# Side-chain changes in a minibinder for a MarR family regulator

The binder covers a largely helical surface of a MarR family transcriptional regulator from Sphingomonadaceae, where aromatic and aliphatic side chains lie among charged ones. Its 63 residues meet this surface through strands and loops. All structures and outcomes here are computed, and none has been checked by experiment.

Target sequence: MRNSAELLYGQDGPDQRASDVYRALPVKLHQTREAFANAFRPIFLQYDLTDPQWRVLRILGAVEEIDTAALAKRSLLLGPSLSRILRDLHERSLISRRTSEDDARRFFHAITAEGRSLIDKITPRFTPLYERIAEQMGEDEIATLNGLLDKVAAIVSAAGD

Starting binder: MRRFRVRRYFEGDKLAYIVLILQTGEIIPIKDIHVLEDGSAYFYVEDDLYHITPRLRVYYIGF

A model of the two together, with the target as the first chain:
């Protein structure tokens, strides 16, 4: 069985400097996403929310109501994880729940005025970081980066066909 | 990644509604904007949340 050093060497050829490890696109993309997550965590914690709790609340803000199965798909959460999040948000009066008239096992969820108030407070807190990025990189560099990311995504998606 | 331009419509100095202009040229009005006390606003396109700053720059809040 090959060790991880041999796999890395075989990918990029002769130069084995430490900087070559950071050219791995999936790792760099993950690290960049985690940098955003770490920057936003204090905002969520100020309102006693976790990252997935915010994601569920944000999606509920987009609709009048939604059933549990559709919400699981949109939030990319497994059923047990979503059920715990919905229970917590409901206990905090941030969302409401009703049963379907046609199927008592089907629940519909909706954001409350209290939940909307959190979206109102949290949403502008994201923007200072994005404005700092735009200031330091400029519009042209950001557009170039986004275009390159779109190109990589398209190449990867085509390869999976 | 969704691509569109945002056109803004005002009533006096207050942002009243926006439309999205898709790459196809299709125009989709957004009636449910949420105007905040600082003069900014947010709106949704499907599940995607966008923030319009007081200087009217639009940021996708995809987190």
């Amino acid at each position: 069985m090959r060790n991880s050093a041999e796999l890395l060497y075989g990918q990029d050829g002769p130069d084995q400097r430490a900087s070559d490890v950071y050219r791995a696109l999936p790792v760099k993309l993950h690290q960049t996403r985690e940098a955003f997550a770490n920057a936003f965590r204090p905002i969520f914690l100020q309102y006693d929310l976790t990252d997935p709790q915010w994601r569920v609340l944000r999606i509920l803000g987009a609709v009048e109501e939604i059933d549990t199965a559709a919400l699981a798909k949109r939030s990319l959460l497994l059923g047990p994880s979503l059920s715990r999040i919905l229970r917590d948000l409901h206990e905090r009066s941030l969302i409401s729940r009703r049963t379907s008239e046609d199927d008592a096992r089907r629940f519909f969820h909706a954001i409350t005025a209290e939940g909307r108030s959190l979206i109102d407070k949290i949403t502008p807190r994201f923007t200072p970081l994005y404005e700092r990025i735009a200031e330091q990189m400029g519009e042209d560099e950001i557009a170039t980066l986004n275009g390159l990311l779109d190109k990589v995504a398209a190449i990867v998606s085509a390869a999976g066909d | 990644m969704r691509r569109f331009r945002v056109r803004r419509y005002f009533e006096g100095d207050k942002l009243a509604y926006i439309v999205l202009i898709l790459q196809t040229g299709e125009i989709i009005p957004i009636k449910d904007i949420h105007v905040l006390e600082d003069g900014s606003a947010y709106f949704y396109v499907e599940d995607d949340l966008y923030h319009i700053t007081p200087r009217l720059r639009v940021y996708y809040i995809g987190f």

Each candidate changes the binder and is compared with the best design so far.

## Met1→Gln and Tyr44→His

Q: Do these changes compromise recognition of the target?

A: Yes, predicted recognition suffers, and both are dropped. Loop residue Met1 only grazes target Asp150, but Tyr44, on strand 4, lies against target Arg58, Gly61 and Ala62 and hydrogen-bonds to the Arg58 backbone. The variant has no reliable pose. Histidine may be too short for that bond, though neither change is isolated.

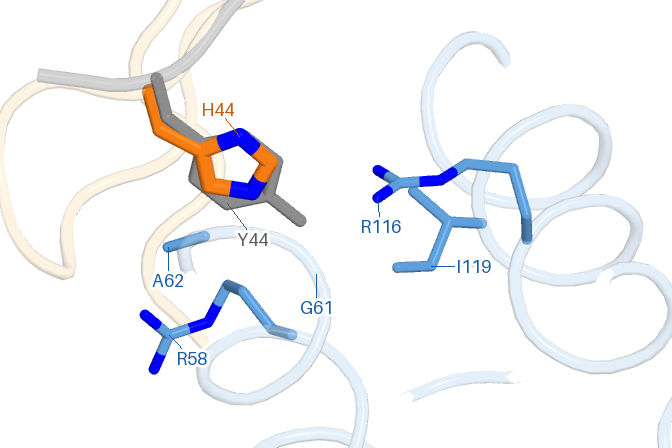
Tyr44→His near target Arg58, Gly61 and Ala62, with the old side chain gray, the new one orange and target residues blue. Each close-up shows one of several predicted models, with close polar atoms joined by dashes; the description keeps to bonds found in a majority of the models.

## Arg3→Gln and Leu36→Phe

Q: Is this pair bad news for binding?

A: Yes, predicted binding falls, and neither is kept. Loop residue Arg3 merely brushes target Asp150, while Leu36, on strand 3, rests on target Asp120 and Pro124. No dependable pose emerges; a ring may fit leucine's space poorly.

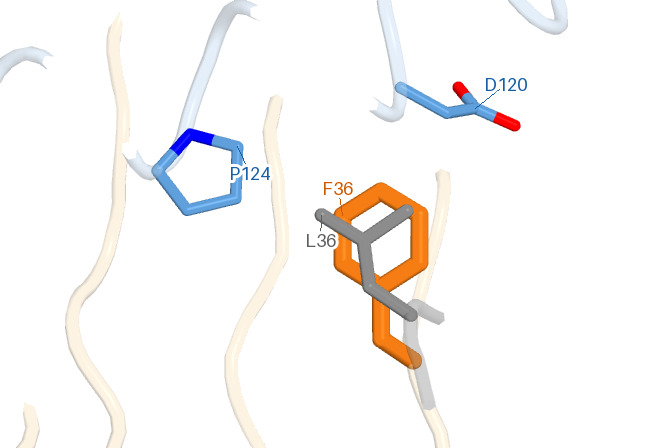
Leu36→Phe beside target Asp120 and Pro124.

## Tyr59→Asn

Q: Does this variant hold the target more tightly?

A: Seemingly not; its predicted grip loosens, so tyrosine stays. On strand 6, Tyr59 covers target Thr127, Tyr130 and Glu131. With asparagine the pose becomes uncertain, probably because a small amide cannot replace that broad surface.

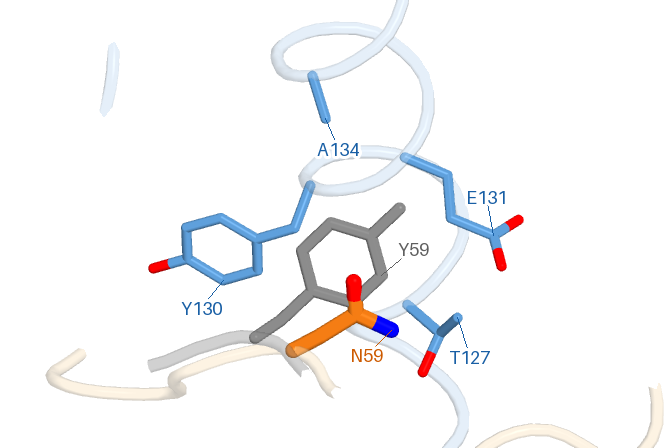
Tyr59→Asn near target Thr127, Tyr130 and Glu131.

## Lys14→Arg and Tyr60→Leu

Q: Is this variant worse at binding than the best design so far?

A: No, it is predicted to be better, and both changes carry forward. Position 14, on strand 2, makes no lasting target contact, and position 60, on strand 6, skims target Tyr130 either way. Binder Ile61 gains contact with target Thr123 and a backbone hydrogen bond to Tyr130, suggesting an indirect benefit.

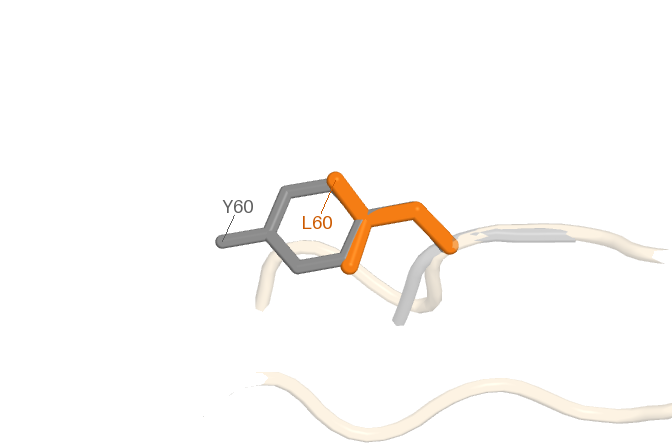
Tyr60→Leu, with no target residue close enough to draw.

## Pro29→Asp and Tyr59→Asn

Q: How do these changes alter recognition?

A: Predicted recognition worsens sharply, and both are discarded. Pro29 sits in a loop without steady target contact. Tyr59's ring is again removed from target Thr127, Tyr130 and Glu131, and no trustworthy pose results. Losing proline's rigidity might add to the cost.

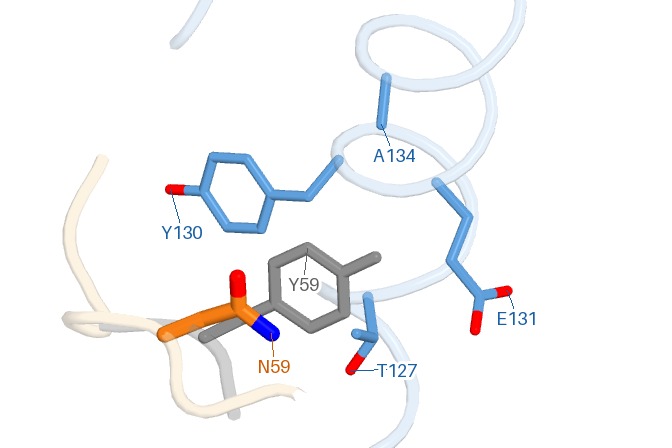
Tyr59→Asn near target Thr127, Tyr130 and Glu131, with the variant laid onto the earlier pose.

## Glu46→Asp and Ile61→Leu

Q: Does this pair compromise recognition?

A: Yes, modelled recognition declines, so neither stays. Both are loop positions, and either acid at 46 just grazes target Ala62. Leu61 still meets target Thr123 and Phe126, but touches Tyr130 without isoleucine's backbone hydrogen bond. Binder Leu49 also loses target Thr123. Altered branching may shift the loop.

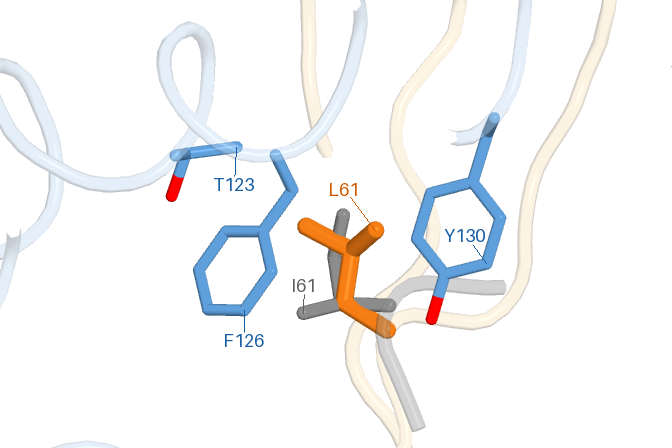
Ile61→Leu among target Thr123, Phe126 and Tyr130.

## Leu20→Lys

Q: Is this change bad news for binding?

A: No, predicted binding rises greatly, and Lys20 is kept. Neither side chain at this strand 2 position touches the target consistently, so the contacts do not explain the gain.

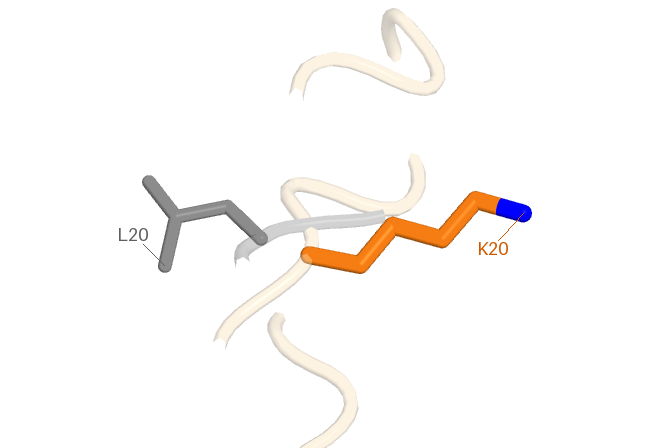
Leu20→Lys, with the old binder laid onto the new pose and no target residue close enough to draw.

## Tyr42→Asp and Tyr44→Leu

Q: Does this variant grip more tightly?

A: Seemingly not; its predicted grip is far looser, and both strand 4 tyrosines stay. Tyr42 lies on target Ile119, Asp120 and Thr123, hydrogen-bonding to Asp120. In the variant the binder shifts: Asp42 forms a salt bridge with target Arg58, and Leu44 meets target Arg74, giving up tyrosine's bond to the Arg58 backbone. The new charge pair apparently cannot replace the two rings.

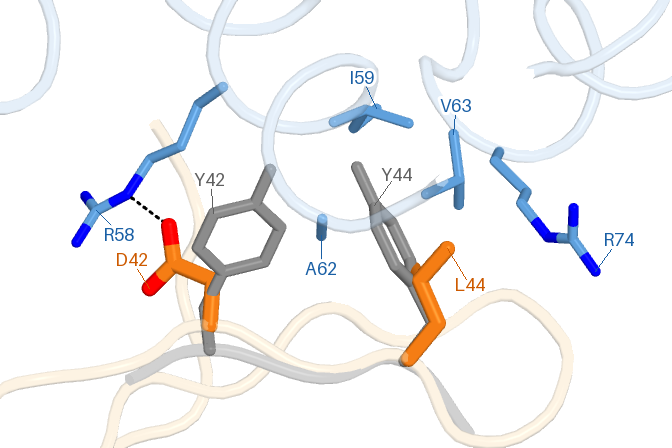
Tyr42→Asp and Tyr44→Leu near target Arg58, Ala62 and Arg74, with the old binder laid onto the new pose.

## Asp38→Gln and Leu49→Pro

Q: Is this variant a weaker binder than the best design so far?

A: Yes, far weaker in prediction, and it is set aside. Loop residue Asp38 hardly reaches target Pro124, whereas Leu49, on strand 5, nestles against target Trp54, Arg58 and Thr123. No reliable pose remains. Proline lacks a backbone NH and may disrupt the strand.

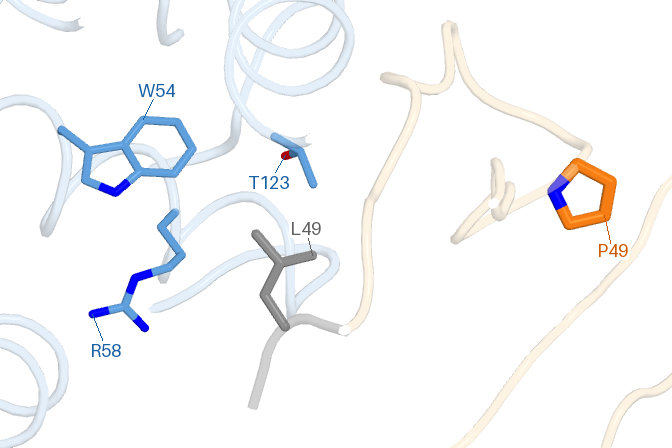
Leu49→Pro near target Trp54, Arg58 and Thr123, with the variant laid onto the earlier pose.

## Leu60→Tyr

Q: How does this reversal alter recognition?

A: Predicted recognition is about the same, and Leu60 stays. Both side chains only skim target Tyr130 from strand 6. The earlier paired gain may therefore owe more to Arg14, although the binder has since changed.

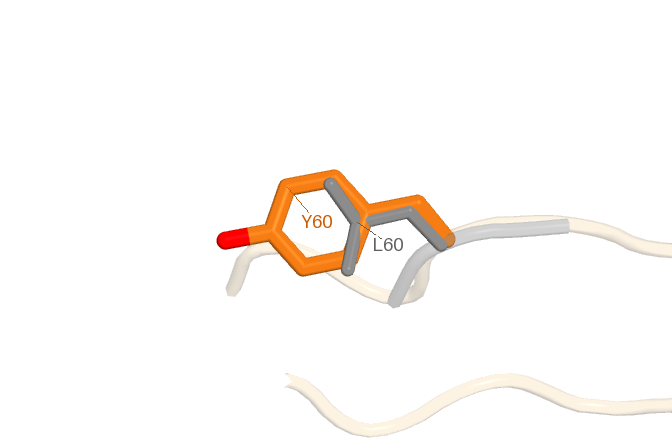
Leu60→Tyr, with no target residue close enough to draw.

## Asp47→Tyr and Pro54→Lys

Q: Do these changes compromise recognition?

A: No, predicted recognition improves, and both loop changes carry forward. Asp47 forms a salt bridge with target Arg74; Tyr47 instead spreads across target Ile59, Ala62, Val63, Ile66 and Arg74. Position 54 stays free of steady contact. Covering this mostly nonpolar patch plausibly explains the gain, though Lys54 may contribute.

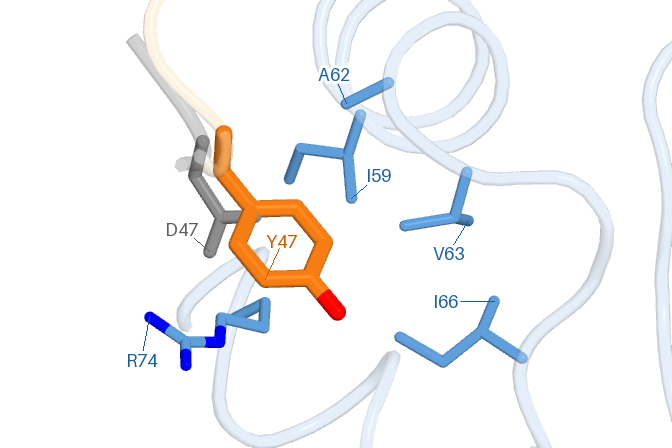
Asp47→Tyr against target Ile59, Ala62, Val63, Ile66 and Arg74.

## Leu49→Asp and Phe63→Trp

Q: Is this pair bad news for binding?

A: Yes, predicted binding suffers badly, and both are dropped. Terminal Phe63 sits among target Arg33, Phe36, Ala37, Phe40, Phe44 and Phe126, its backbone hydrogen-bonding to target Trp54 and Arg58. The variant cannot be placed with confidence. Tryptophan may overfill this pocket, or aspartate may poorly replace Leu49 against target Trp54.

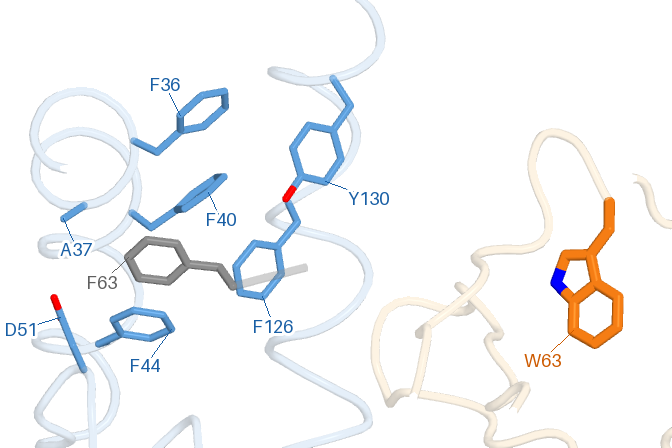
Phe63→Trp near target Phe36, Phe40, Phe44 and Phe126, with the variant laid onto the earlier pose.

## His51→Trp

Q: Does this variant hold on more tightly?

A: Seemingly not; its computed grip loosens greatly, so histidine stays. On strand 5, His51 touches target Thr123, Pro124 and Thr127, hydrogen-bonding to the last. Tryptophan yields no dependable pose, perhaps because its larger ring cannot fit while making that bond.

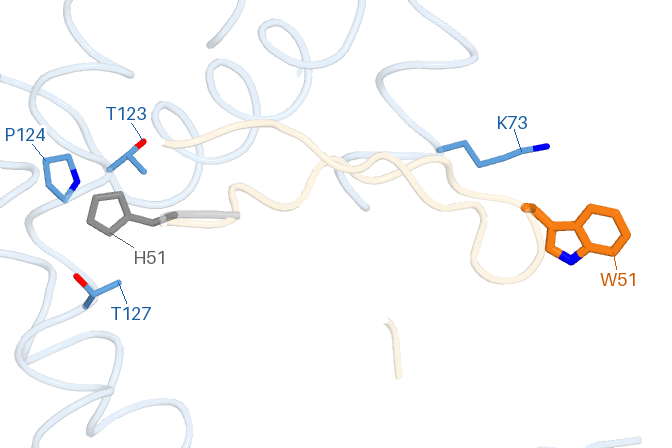
His51→Trp near target Thr123, Pro124 and Thr127, with the variant laid onto the earlier pose.

## Leu36→Tyr and Leu49→Met

Q: Is this variant worse at binding than the best design so far?

A: Yes, it is predicted to be much worse, and both leucines stay. Tyr36 keeps target Asp120 and Pro124 and adds a hydrogen bond to the Asp120 backbone, but Met49 loses target Trp54. Binder Tyr47, His51 and Tyr59 also shed contacts. New polar links to target Glu131 apparently fail to offset the looser packing.

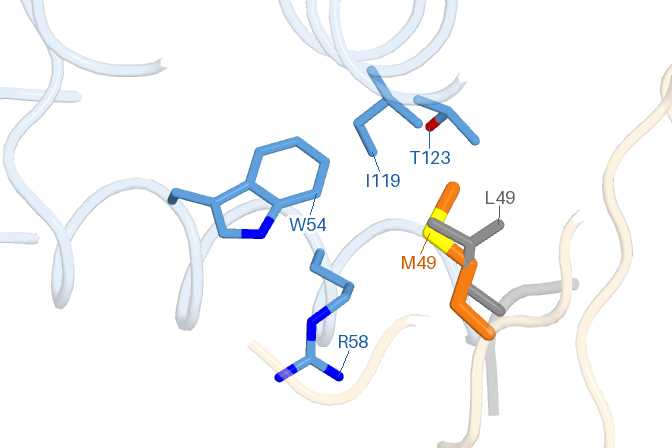
Leu49→Met near target Trp54, Arg58 and Thr123.

## Leu36→His

Q: How does this change alter recognition?

A: Modelled recognition worsens greatly, so Leu36 remains. Histidine keeps leucine's neighbours and adds hydrogen bonds to target Thr123 and the Asp120 backbone, yet binder Tyr59 loses target Thr127. Together with the phenylalanine and tyrosine variants, this suggests that rings suit the site poorly, whatever bonds they add.

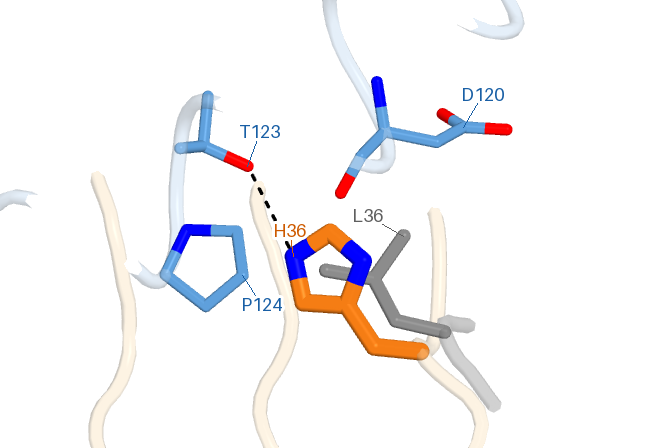
His replacing Leu36 beside target Asp120, Thr123 and Pro124.

## Ser40→Leu and Phe63→Tyr

Q: Does this pair compromise recognition?

A: Yes, severely in prediction, and neither is kept. Ser40, on strand 4, only brushes target Pro124, while Phe63 fills the aromatic pocket. No reliable pose is found. Leucine may crowd the interface, or tyrosine's hydroxyl may be costly to bury.

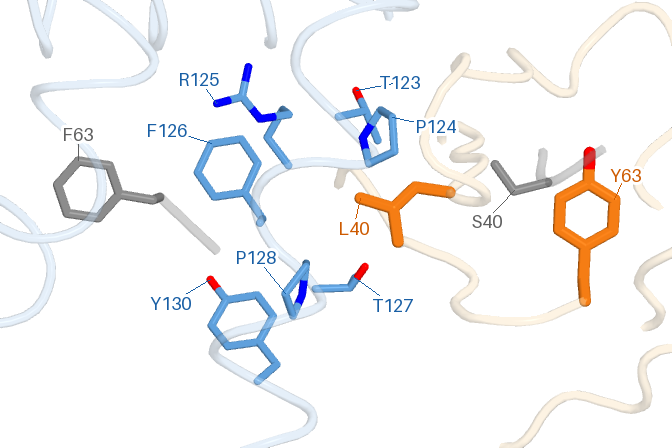
Ser40→Leu and Phe63→Tyr near target Pro124, Phe126 and Tyr130, with the variant laid onto the earlier pose.

## Tyr42→Trp and Phe63→Asn

Q: Are these changes bad news for binding?

A: Yes, predicted binding drops, and both are discarded. Trp42 keeps target Ile119 and the Asp120 hydrogen bond but loses Thr123. Asn63 touches target Arg55 and hydrogen-bonds to Arg58, leaving the aromatic pocket empty, a likely cost. Binder His34 also loses target Arg116.

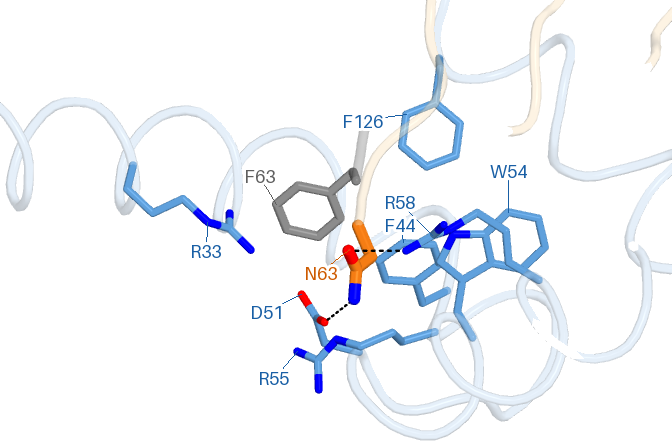
Phe63→Asn near target Phe44, Arg55, Arg58 and Phe126.

## The resulting design

The best design overall carries Lys14→Arg, Leu20→Lys, Asp47→Tyr, Pro54→Lys and Tyr60→Leu. It is predicted to bind far better than the start, with a confidently modelled interface.

Final binder: MRRFRVRRYFEGDRLAYIVKILQTGEIIPIKDIHVLEDGSAYFYVEYDLYHITKRLRVYLIGF

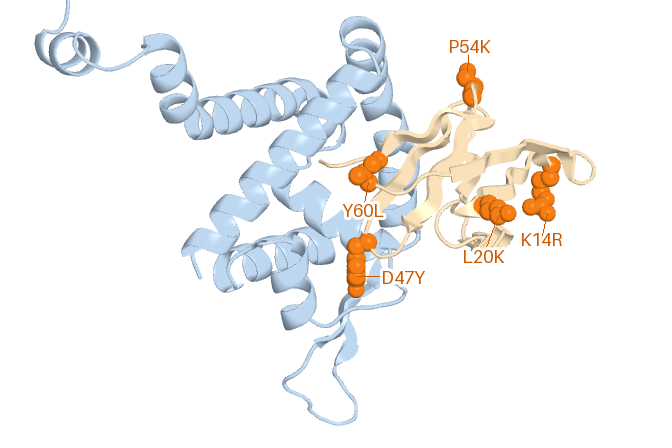
The whole final complex, with the target pale blue, the binder pale orange and changed side chains as orange spheres.

## What this target wants

The predictions favor close-fitting nonpolar and aromatic side chains on the binder: Phe63 in the phenylalanine-rich pocket, Leu49 against target Trp54, Leu36 against target Pro124, Ile61 on target Phe126, Tyr59 on target Tyr130, and Tyr47 over the patch around target Val63. Tyr42, Tyr44 and His51 combine packing with hydrogen bonds to target Asp120, the Arg58 backbone and Thr127, respectively. Away from the interface, they favor Lys20 for reasons the contacts leave open.

They disfavor rings at binder position 36, tryptophan at 51, asparagine at 59, and trading snug packing for extra polar bonds. Replacements at 42, 44, 49, 61 and 63 also look risky, though that evidence comes only from paired changes.